# Reshaping a nanobody against the sulfur reduction protein DsrE

This site on DsrE, from Thermodesulfobacteriota, posed a mixed chemical problem: hydrophobic side chains and exposed loop backbone lay beside both acidic and basic residues. A binder had to cover the greasy parts without stranding the polar ones. All structures and binding outcomes here were computed from models, not measured.

Target sequence: MEKQKLLFILSKGFEKSGGATRAMQFASIAAQTGNHVEVFLIDDAIHWAQIGMAEGIRSSTGEHLKDLLDDLIVHKSPIHVCKACADKRLISPDDLIEGAKISSGADLVKMMVDPEYKVFTF

Starting nanobody: QVQLVESGGGSAQPGGSLRLSCAVSGSLDNLFVVGWFRQAPGKQRELVARIRAKDGTKNYADSVKGRFTISRDNGWNTVYLQSNSLKPEDSAVYYCNVVLLGRTKRDVSQYWGQGTQVTVSS

Predicted complex (target, then binder):
């Protein structure tokens, strides 16, 4: 199967935690199957990258959000936290899980306009 | 070991106020954050507010910003949530949370209280 570049943009926080967990599951499966995966968190979804936030979140079918994030990190899939969203919420790099980083809207758009990336929003 | 006991919950009318308290006991070596989460029936536990121990920076869920205030005493023995302008959607069990870090950001210990019920008339 040909290796793909996939960008997952997540915008939903605790109000849609089941959907966020499902999106993260698909990102994890894509990474496990040899694809280059980037996850970009915007708005309330940036909470998923804060230390202590994902540990209690499970999908209706039992997938654990923290485990999915750890799996992405093991596969070196970048987890981006929107700078403007983090600044608004006073979230610093020290608040983020290992493997997550602060990234700009310009970094996001660069991937969105790159024809090699398949872009998915959740 | 850390133990947390919430109090101050109860019933309120829309527009009313409640002050929640969390009594914190035990060893707080390497305290990272203290916060409040809430869980409504049929929903996942969600962030309300957090204080970073390092510098006292506070962050809030968008749904409560401007209405709720997190605070603490000087010794971290009591953490408060002043909940103003209450709405029916604020009805939930409110949980106090403490996060300690070990040597690395991967060494996370979390502690939770038993919860205190807040009910706002619809």

Numbering is sequential along each chain, with no antibody scheme. Swaps always refer to the nanobody, and the starting design was the first lead.

## Val99→Tyr/Leu101→Phe/Val108→Leu

With these CDR3 swaps, predicted binding went down sharply. All three original residues had lain against or near target Ile51. In a different pose, Tyr99 engaged target Gln50, Ile51 and Met53, Phe101 reached target His47 and Arg89, and Leu108 had no lasting partner. The added bulk may not have fitted the original arrangement.

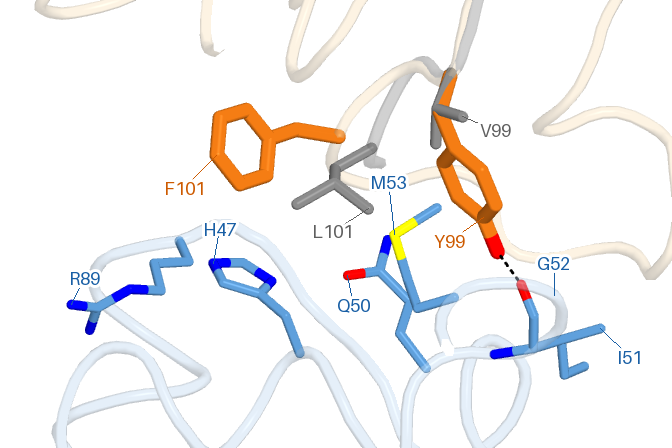
Val99→Tyr/Leu101→Phe near target His47, Ile51 and Met53, with the old binder laid onto the new pose (old side chains gray, new orange, target blue). Only one of the repeated predictions is pictured each time, with dashes for its possible hydrogen bonds; some don't hold up in repeat predictions, and the text doesn't count them.

## Phe32→Tyr/Arg52→Leu/Lys58→Gly

The predicted effect was strongly negative, and no reliable pose emerged. Phe32 in CDR1 had covered target Ile51, while Lys58 only grazed target Leu90. Arg52 in CDR2 had bonded to that leucine's backbone and paired with target Asp95. Leucine can do neither, making Arg52→Leu a plausible culprit.

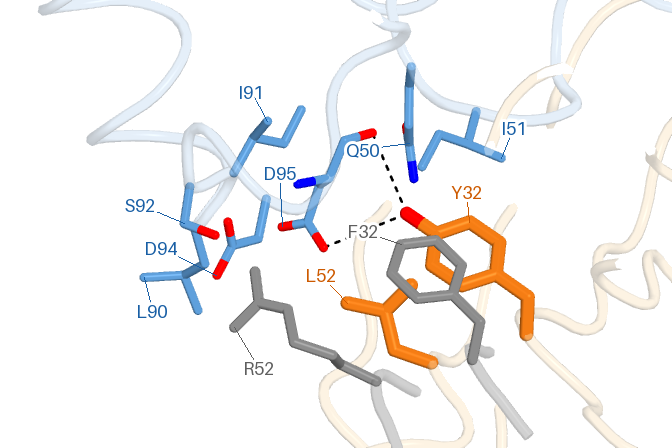
Phe32→Tyr/Arg52→Leu near target Ile51, Leu90 and Asp95.

## Arg50→Thr/Arg52→Lys/Val99→Met

These swaps shifted predicted binding favorably and became the current lead. Lys52 kept arginine's links to target Leu90 and Asp95. Thr50 in CDR2 gave up a hydrogen bond to the target's Ile51 backbone and most contact with its Met53. Met99, however, settled against target Gly52 and Met53, perhaps using room that Arg50 had vacated.

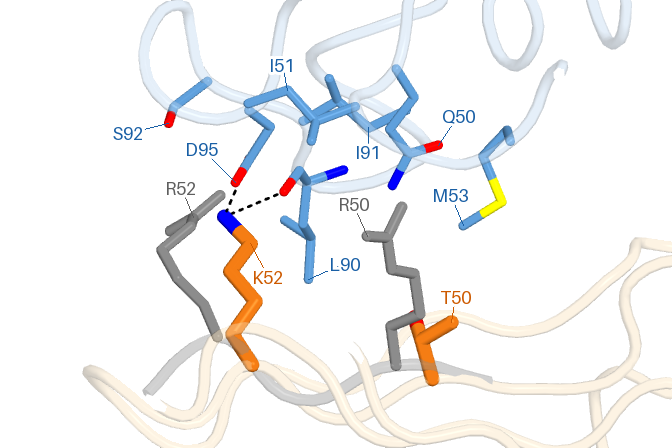
Arg52→Lys/Arg50→Thr near target Met53, Leu90 and Asp95.

## Phe32→Ala/Lys58→Arg/Leu101→Ile

Against the current lead, predicted binding was far worse, with no dependable placement. Lys58 and Leu101 had made only glancing contacts, so stripping the Phe32 ring from target Ile51 seemed the likeliest cause.

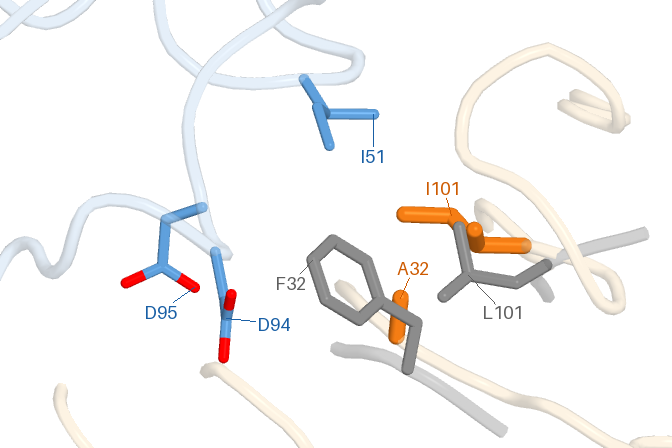
Phe32→Ala/Leu101→Ile near target Ile51, Asp94 and Asp95.

## Phe32→Arg/Lys105→Gly/Val108→Gln

Predicted binding fell steeply, and the complex could not be modelled with confidence. All three original side chains had rested on target Ile51, and Lys105 in CDR3 had also bonded to the target backbone at Pro93 and Leu96. The replacements probably offered too little nonpolar surface.

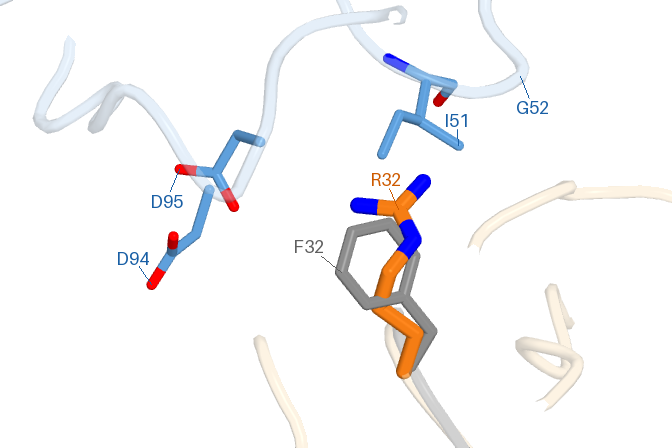
Phe32→Arg near target Ile51 and Asp95, with the variant laid onto the earlier pose.

## Thr50→Ser/Leu101→Arg/Arg106→Phe

The computed effect was heavily negative, leaving the pose uncertain. Thr50 and Leu101 had contributed little contact, but Arg106 in CDR3 had formed a salt bridge with target Glu98. Losing it, or placing a charge beside target Ile51, could have been responsible.

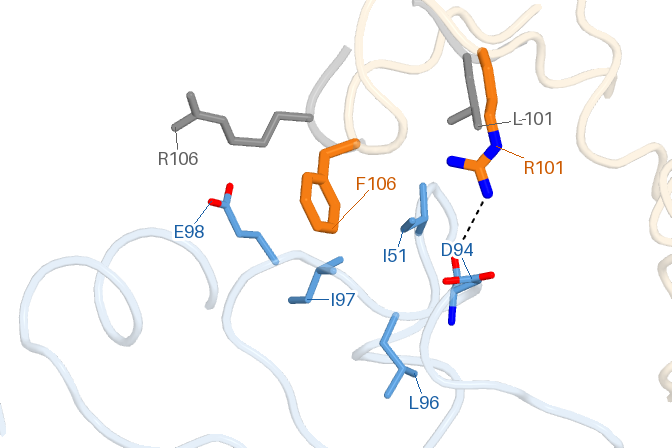
Arg106→Phe/Leu101→Arg near target Ile51 and Glu98.

## Phe32→Tyr/Met99→Ile/Leu101→Met

This trio moved predicted binding upward and became the current lead. Tyr32 kept the ring on target Ile51 and added hydrogen bonds to target Gln50 and Asp95, suiting a spot where greasy and polar surfaces meet. Ile99 still covered target Gly52 and Met53, and Met101 made fuller contact with Ile51 than leucine had. No swap could be credited alone.

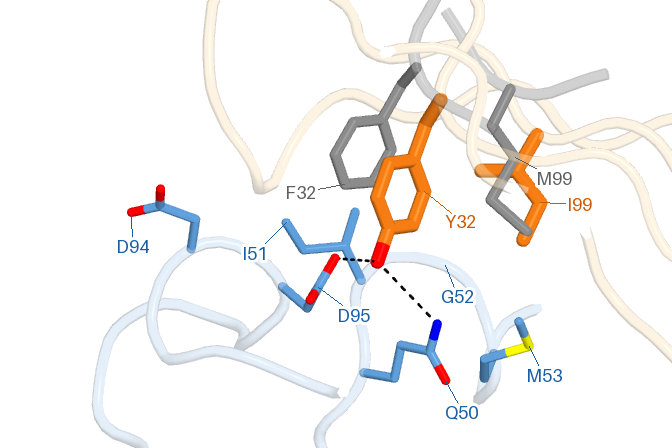
Phe32→Tyr/Met99→Ile near target Gln50, Ile51, Met53 and Asp95.

## Tyr32→Asp/Asn59→Phe/Ile99→Leu

Predicted binding came out far below the current lead, without a trustworthy pose. Aspartate removed the Tyr32 ring and probably brought negative charge near target Asp95. The other swaps may have disturbed the fit of CDR2's Asn59 against target Arg89 and of Ile99 against target Met53.

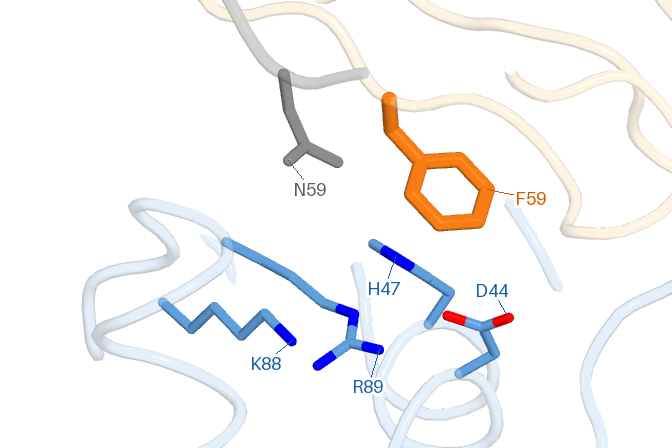
Asn59→Phe near target His47, Lys88 and Arg89.

## Tyr32→Lys/Thr50→Leu/Asn59→His

Modelled binding dropped a long way. Lys32 merely brushed target Asp94, forfeiting tyrosine's packing and hydrogen bonds, and Met101 left target Ile51. Leu50 gained contact with target Met53 and His59 stayed on target Arg89, but these apparently could not compensate.

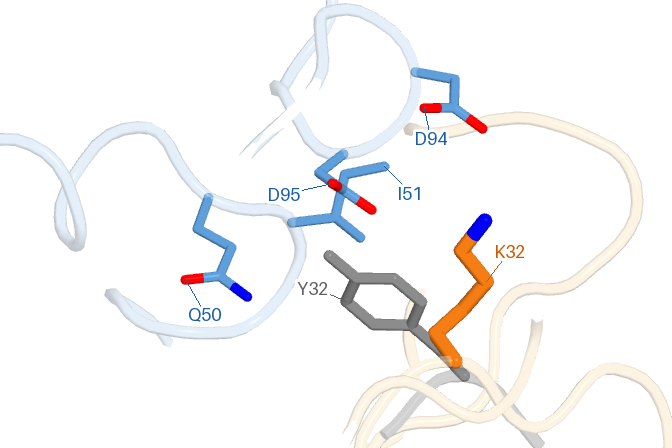
Tyr32→Lys near target Gln50, Ile51, Asp94 and Asp95.

## Tyr32→Leu/Ile99→Val/Lys105→Arg

The predicted effect was severely negative, and the pose shifted. Leu32 scarcely reached target Ile51, and the shorter Val99 lost target Met53. Arg105 stayed against target Ile51 and Glu98 but lacked lysine's bonds to the target backbone at Asp94 and Leu96. Similar chemistry seemingly did not ensure a similar fit.

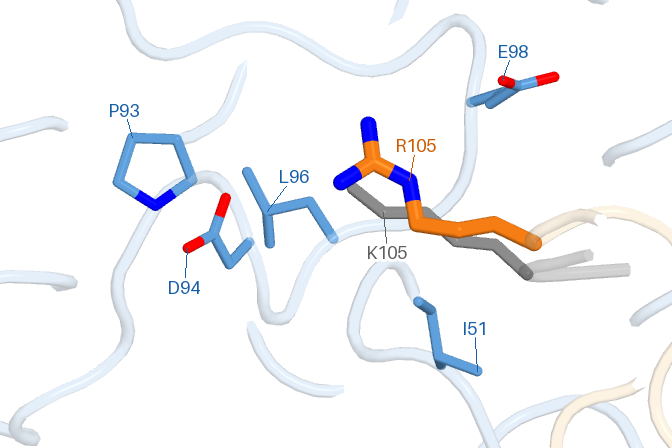
Lys105→Arg near target Ile51, Asp94, Leu96 and Glu98.

## Arg106→Lys/Val108→Trp/Gln110→Asp

Placed in the current lead, these CDR3 swaps shifted predicted binding unfavorably. Lys106 touched target Glu98 without the salt bridge. Asp110 exchanged a hydrogen bond to the backbone of target Glu55 for likely repulsion from its side chain. The pose moved, and Trp108 spread across target Ile51, Gly52, Lys66 and Ile97, apparently without recovering the loss.

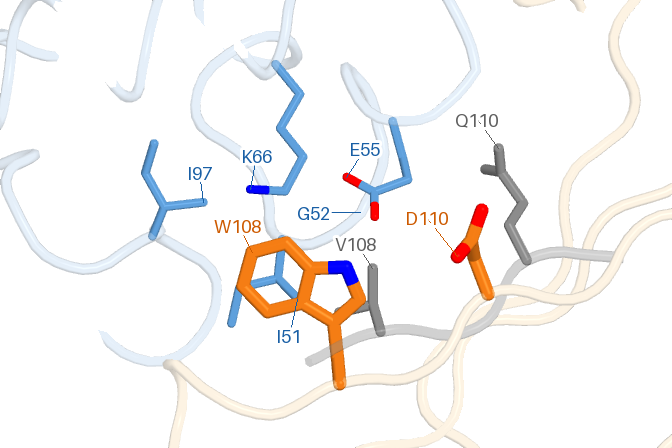
Val108→Trp/Gln110→Asp near target Ile51, Glu55 and Lys66.

## Tyr32→Phe/Met101→Leu/Gln110→Arg

Relative to the current lead, predicted binding was worse. Arg110 bonded to the target backbone at Gly52, Met53 and Glu55, where glutamine had reached only Glu55. However, Phe32 lost the hydrogen bonds to target Gln50 and Asp95, and Leu101 hardly met target Ile51. This suggested that the hydroxyl, the methionine or both mattered.

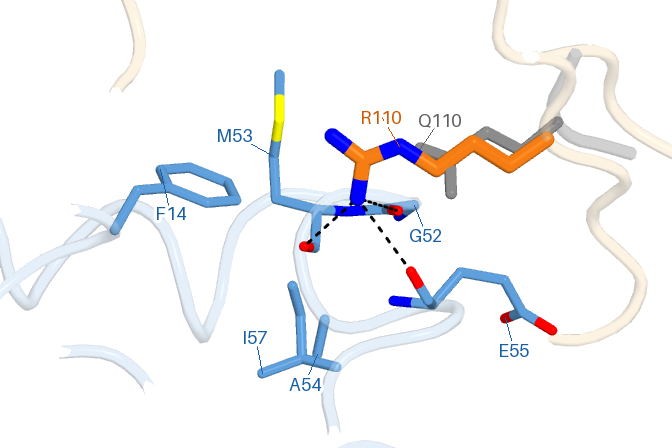
Gln110→Arg near target Gly52, Met53 and Glu55.

## Thr50→Ser/Lys52→Gly/Lys54→Gly

Predicted binding plunged after these CDR2 swaps, and no convincing pose was found. Thr50 and Lys54 had been marginal contacts, whereas Lys52 had linked target Leu90 and Asp95. Removing that link probably hurt, and two glycines may also have loosened the loop.

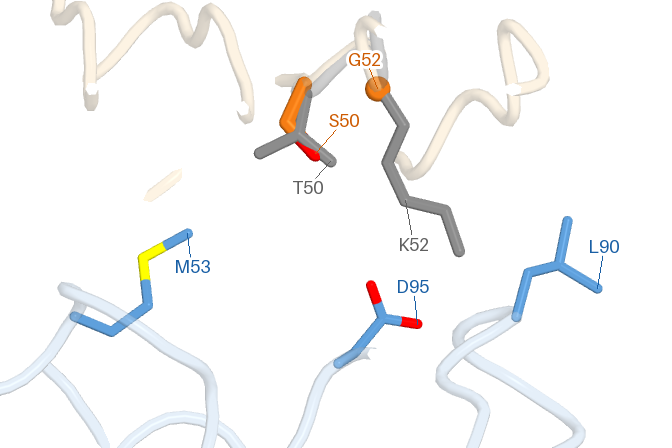
Lys52→Gly/Thr50→Ser near target Met53, Leu90 and Asp95, with the variant laid onto the earlier pose.

## Tyr32→Lys/Thr50→Tyr/Lys105→Ala

The effect on computed binding was strongly negative. In a shifted pose, Tyr50 hydrogen-bonded to target His47 and Gln50. But Lys32 only skimmed target Asp94 and Asp95, and Ala105 gave up lysine's backbone bonds and most of its packing. Those losses likely outweighed the gain.

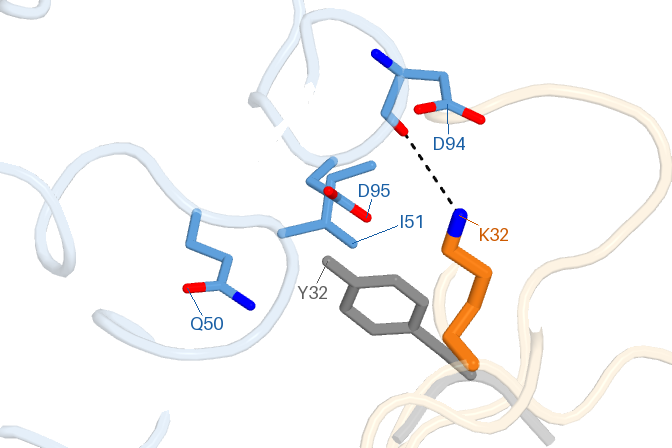
Tyr32→Lys near target Gln50, Ile51 and Asp95.

## Lys52→Arg/Thr57→Phe/Asn59→Gln

These CDR2 swaps pushed predicted binding far down. Arg52 preserved lysine's bonds, Phe57 added target Arg89 to threonine's contact with target Leu90, and Gln59 moved from Arg89 to target Phe14 and His47. The local contacts did not explain the drop, although the pose shifted and Tyr32 no longer packed against target Asp95.

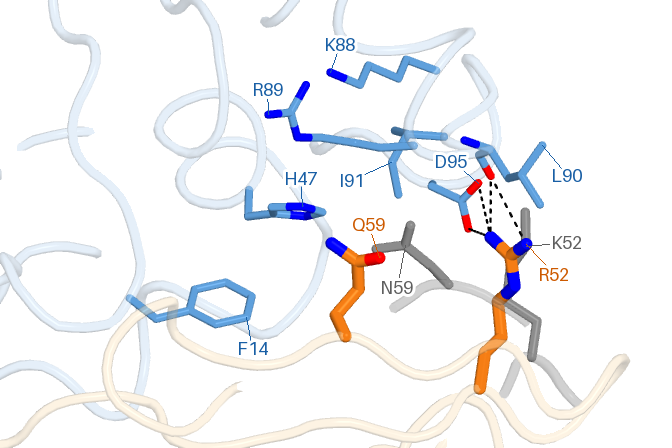
Lys52→Arg/Asn59→Gln near target His47, Leu90 and Asp95.

## Tyr32→Arg/Met101→Arg/Gln110→Ala

Compared with the current lead, predicted binding was much worse. The pose moved, and Arg32 traded tyrosine's contacts for a salt bridge with target Asp94. Arg101 still lay on target Ile51, while Ala110 lost the bond to the target's Glu55 backbone. Charge complementarity seemed a poor substitute for close fit.

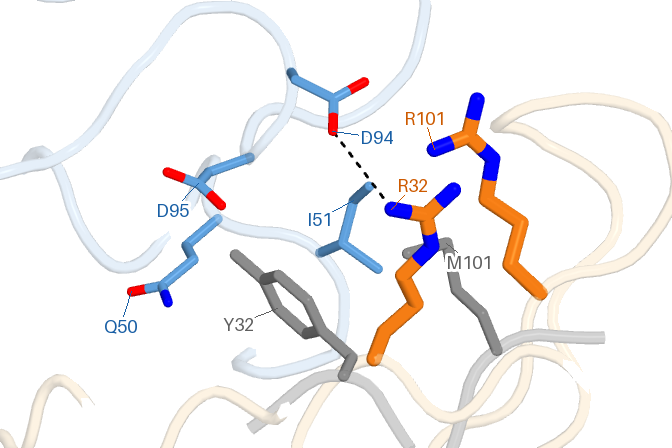
Tyr32→Arg/Met101→Arg near target Ile51, Asp94 and Asp95.

## The best design and what this target wants

The best design came from Phe32→Tyr/Met99→Ile/Leu101→Met and retained the earlier Arg50→Thr/Arg52→Lys. Its interface was confidently modelled, and its predicted binding was far better than the start's.

Final nanobody: QVQLVESGGGSAQPGGSLRLSCAVSGSLDNLYVVGWFRQAPGKQRELVATIKAKDGTKNYADSVKGRFTISRDNGWNTVYLQSNSLKPEDSAVYYCNVILMGRTKRDVSQYWGQGTQVTVSS

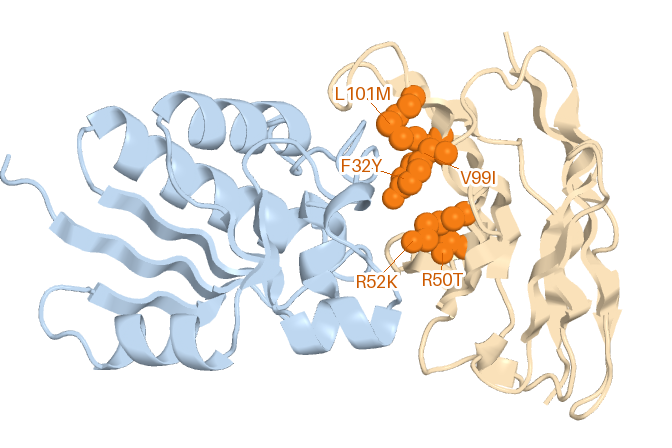
The final complex, with the target pale blue, the binder pale orange and side chains that differ from the start as orange spheres.

Since swaps always came in threes, individual preferences remained inferences. The predictions favored nonpolar cover of target Ile51, Gly52 and Met53, supplied by binder Tyr32, Ile99 and Met101, with the tyrosine also bonding to target Gln50 and Asp95. They favored positive side chains along the acidic edge: binder Lys52 at Asp95, Arg106 at Glu98, and Lys105 reaching the backbone of Asp94 and Leu96. The nanobody's framework completed the interface, with Phe37 and Leu47 on target Phe14, Gln44 bonded to target Ser17 and Gly18, and Asp62 paired with target Lys88.

The predictions argued against losing the ring at binder position 32, the positive charge at 52 or the lysine at 105, and against an acid facing target Glu55. They also cautioned against bulky swaps that added contacts while displacing the pose.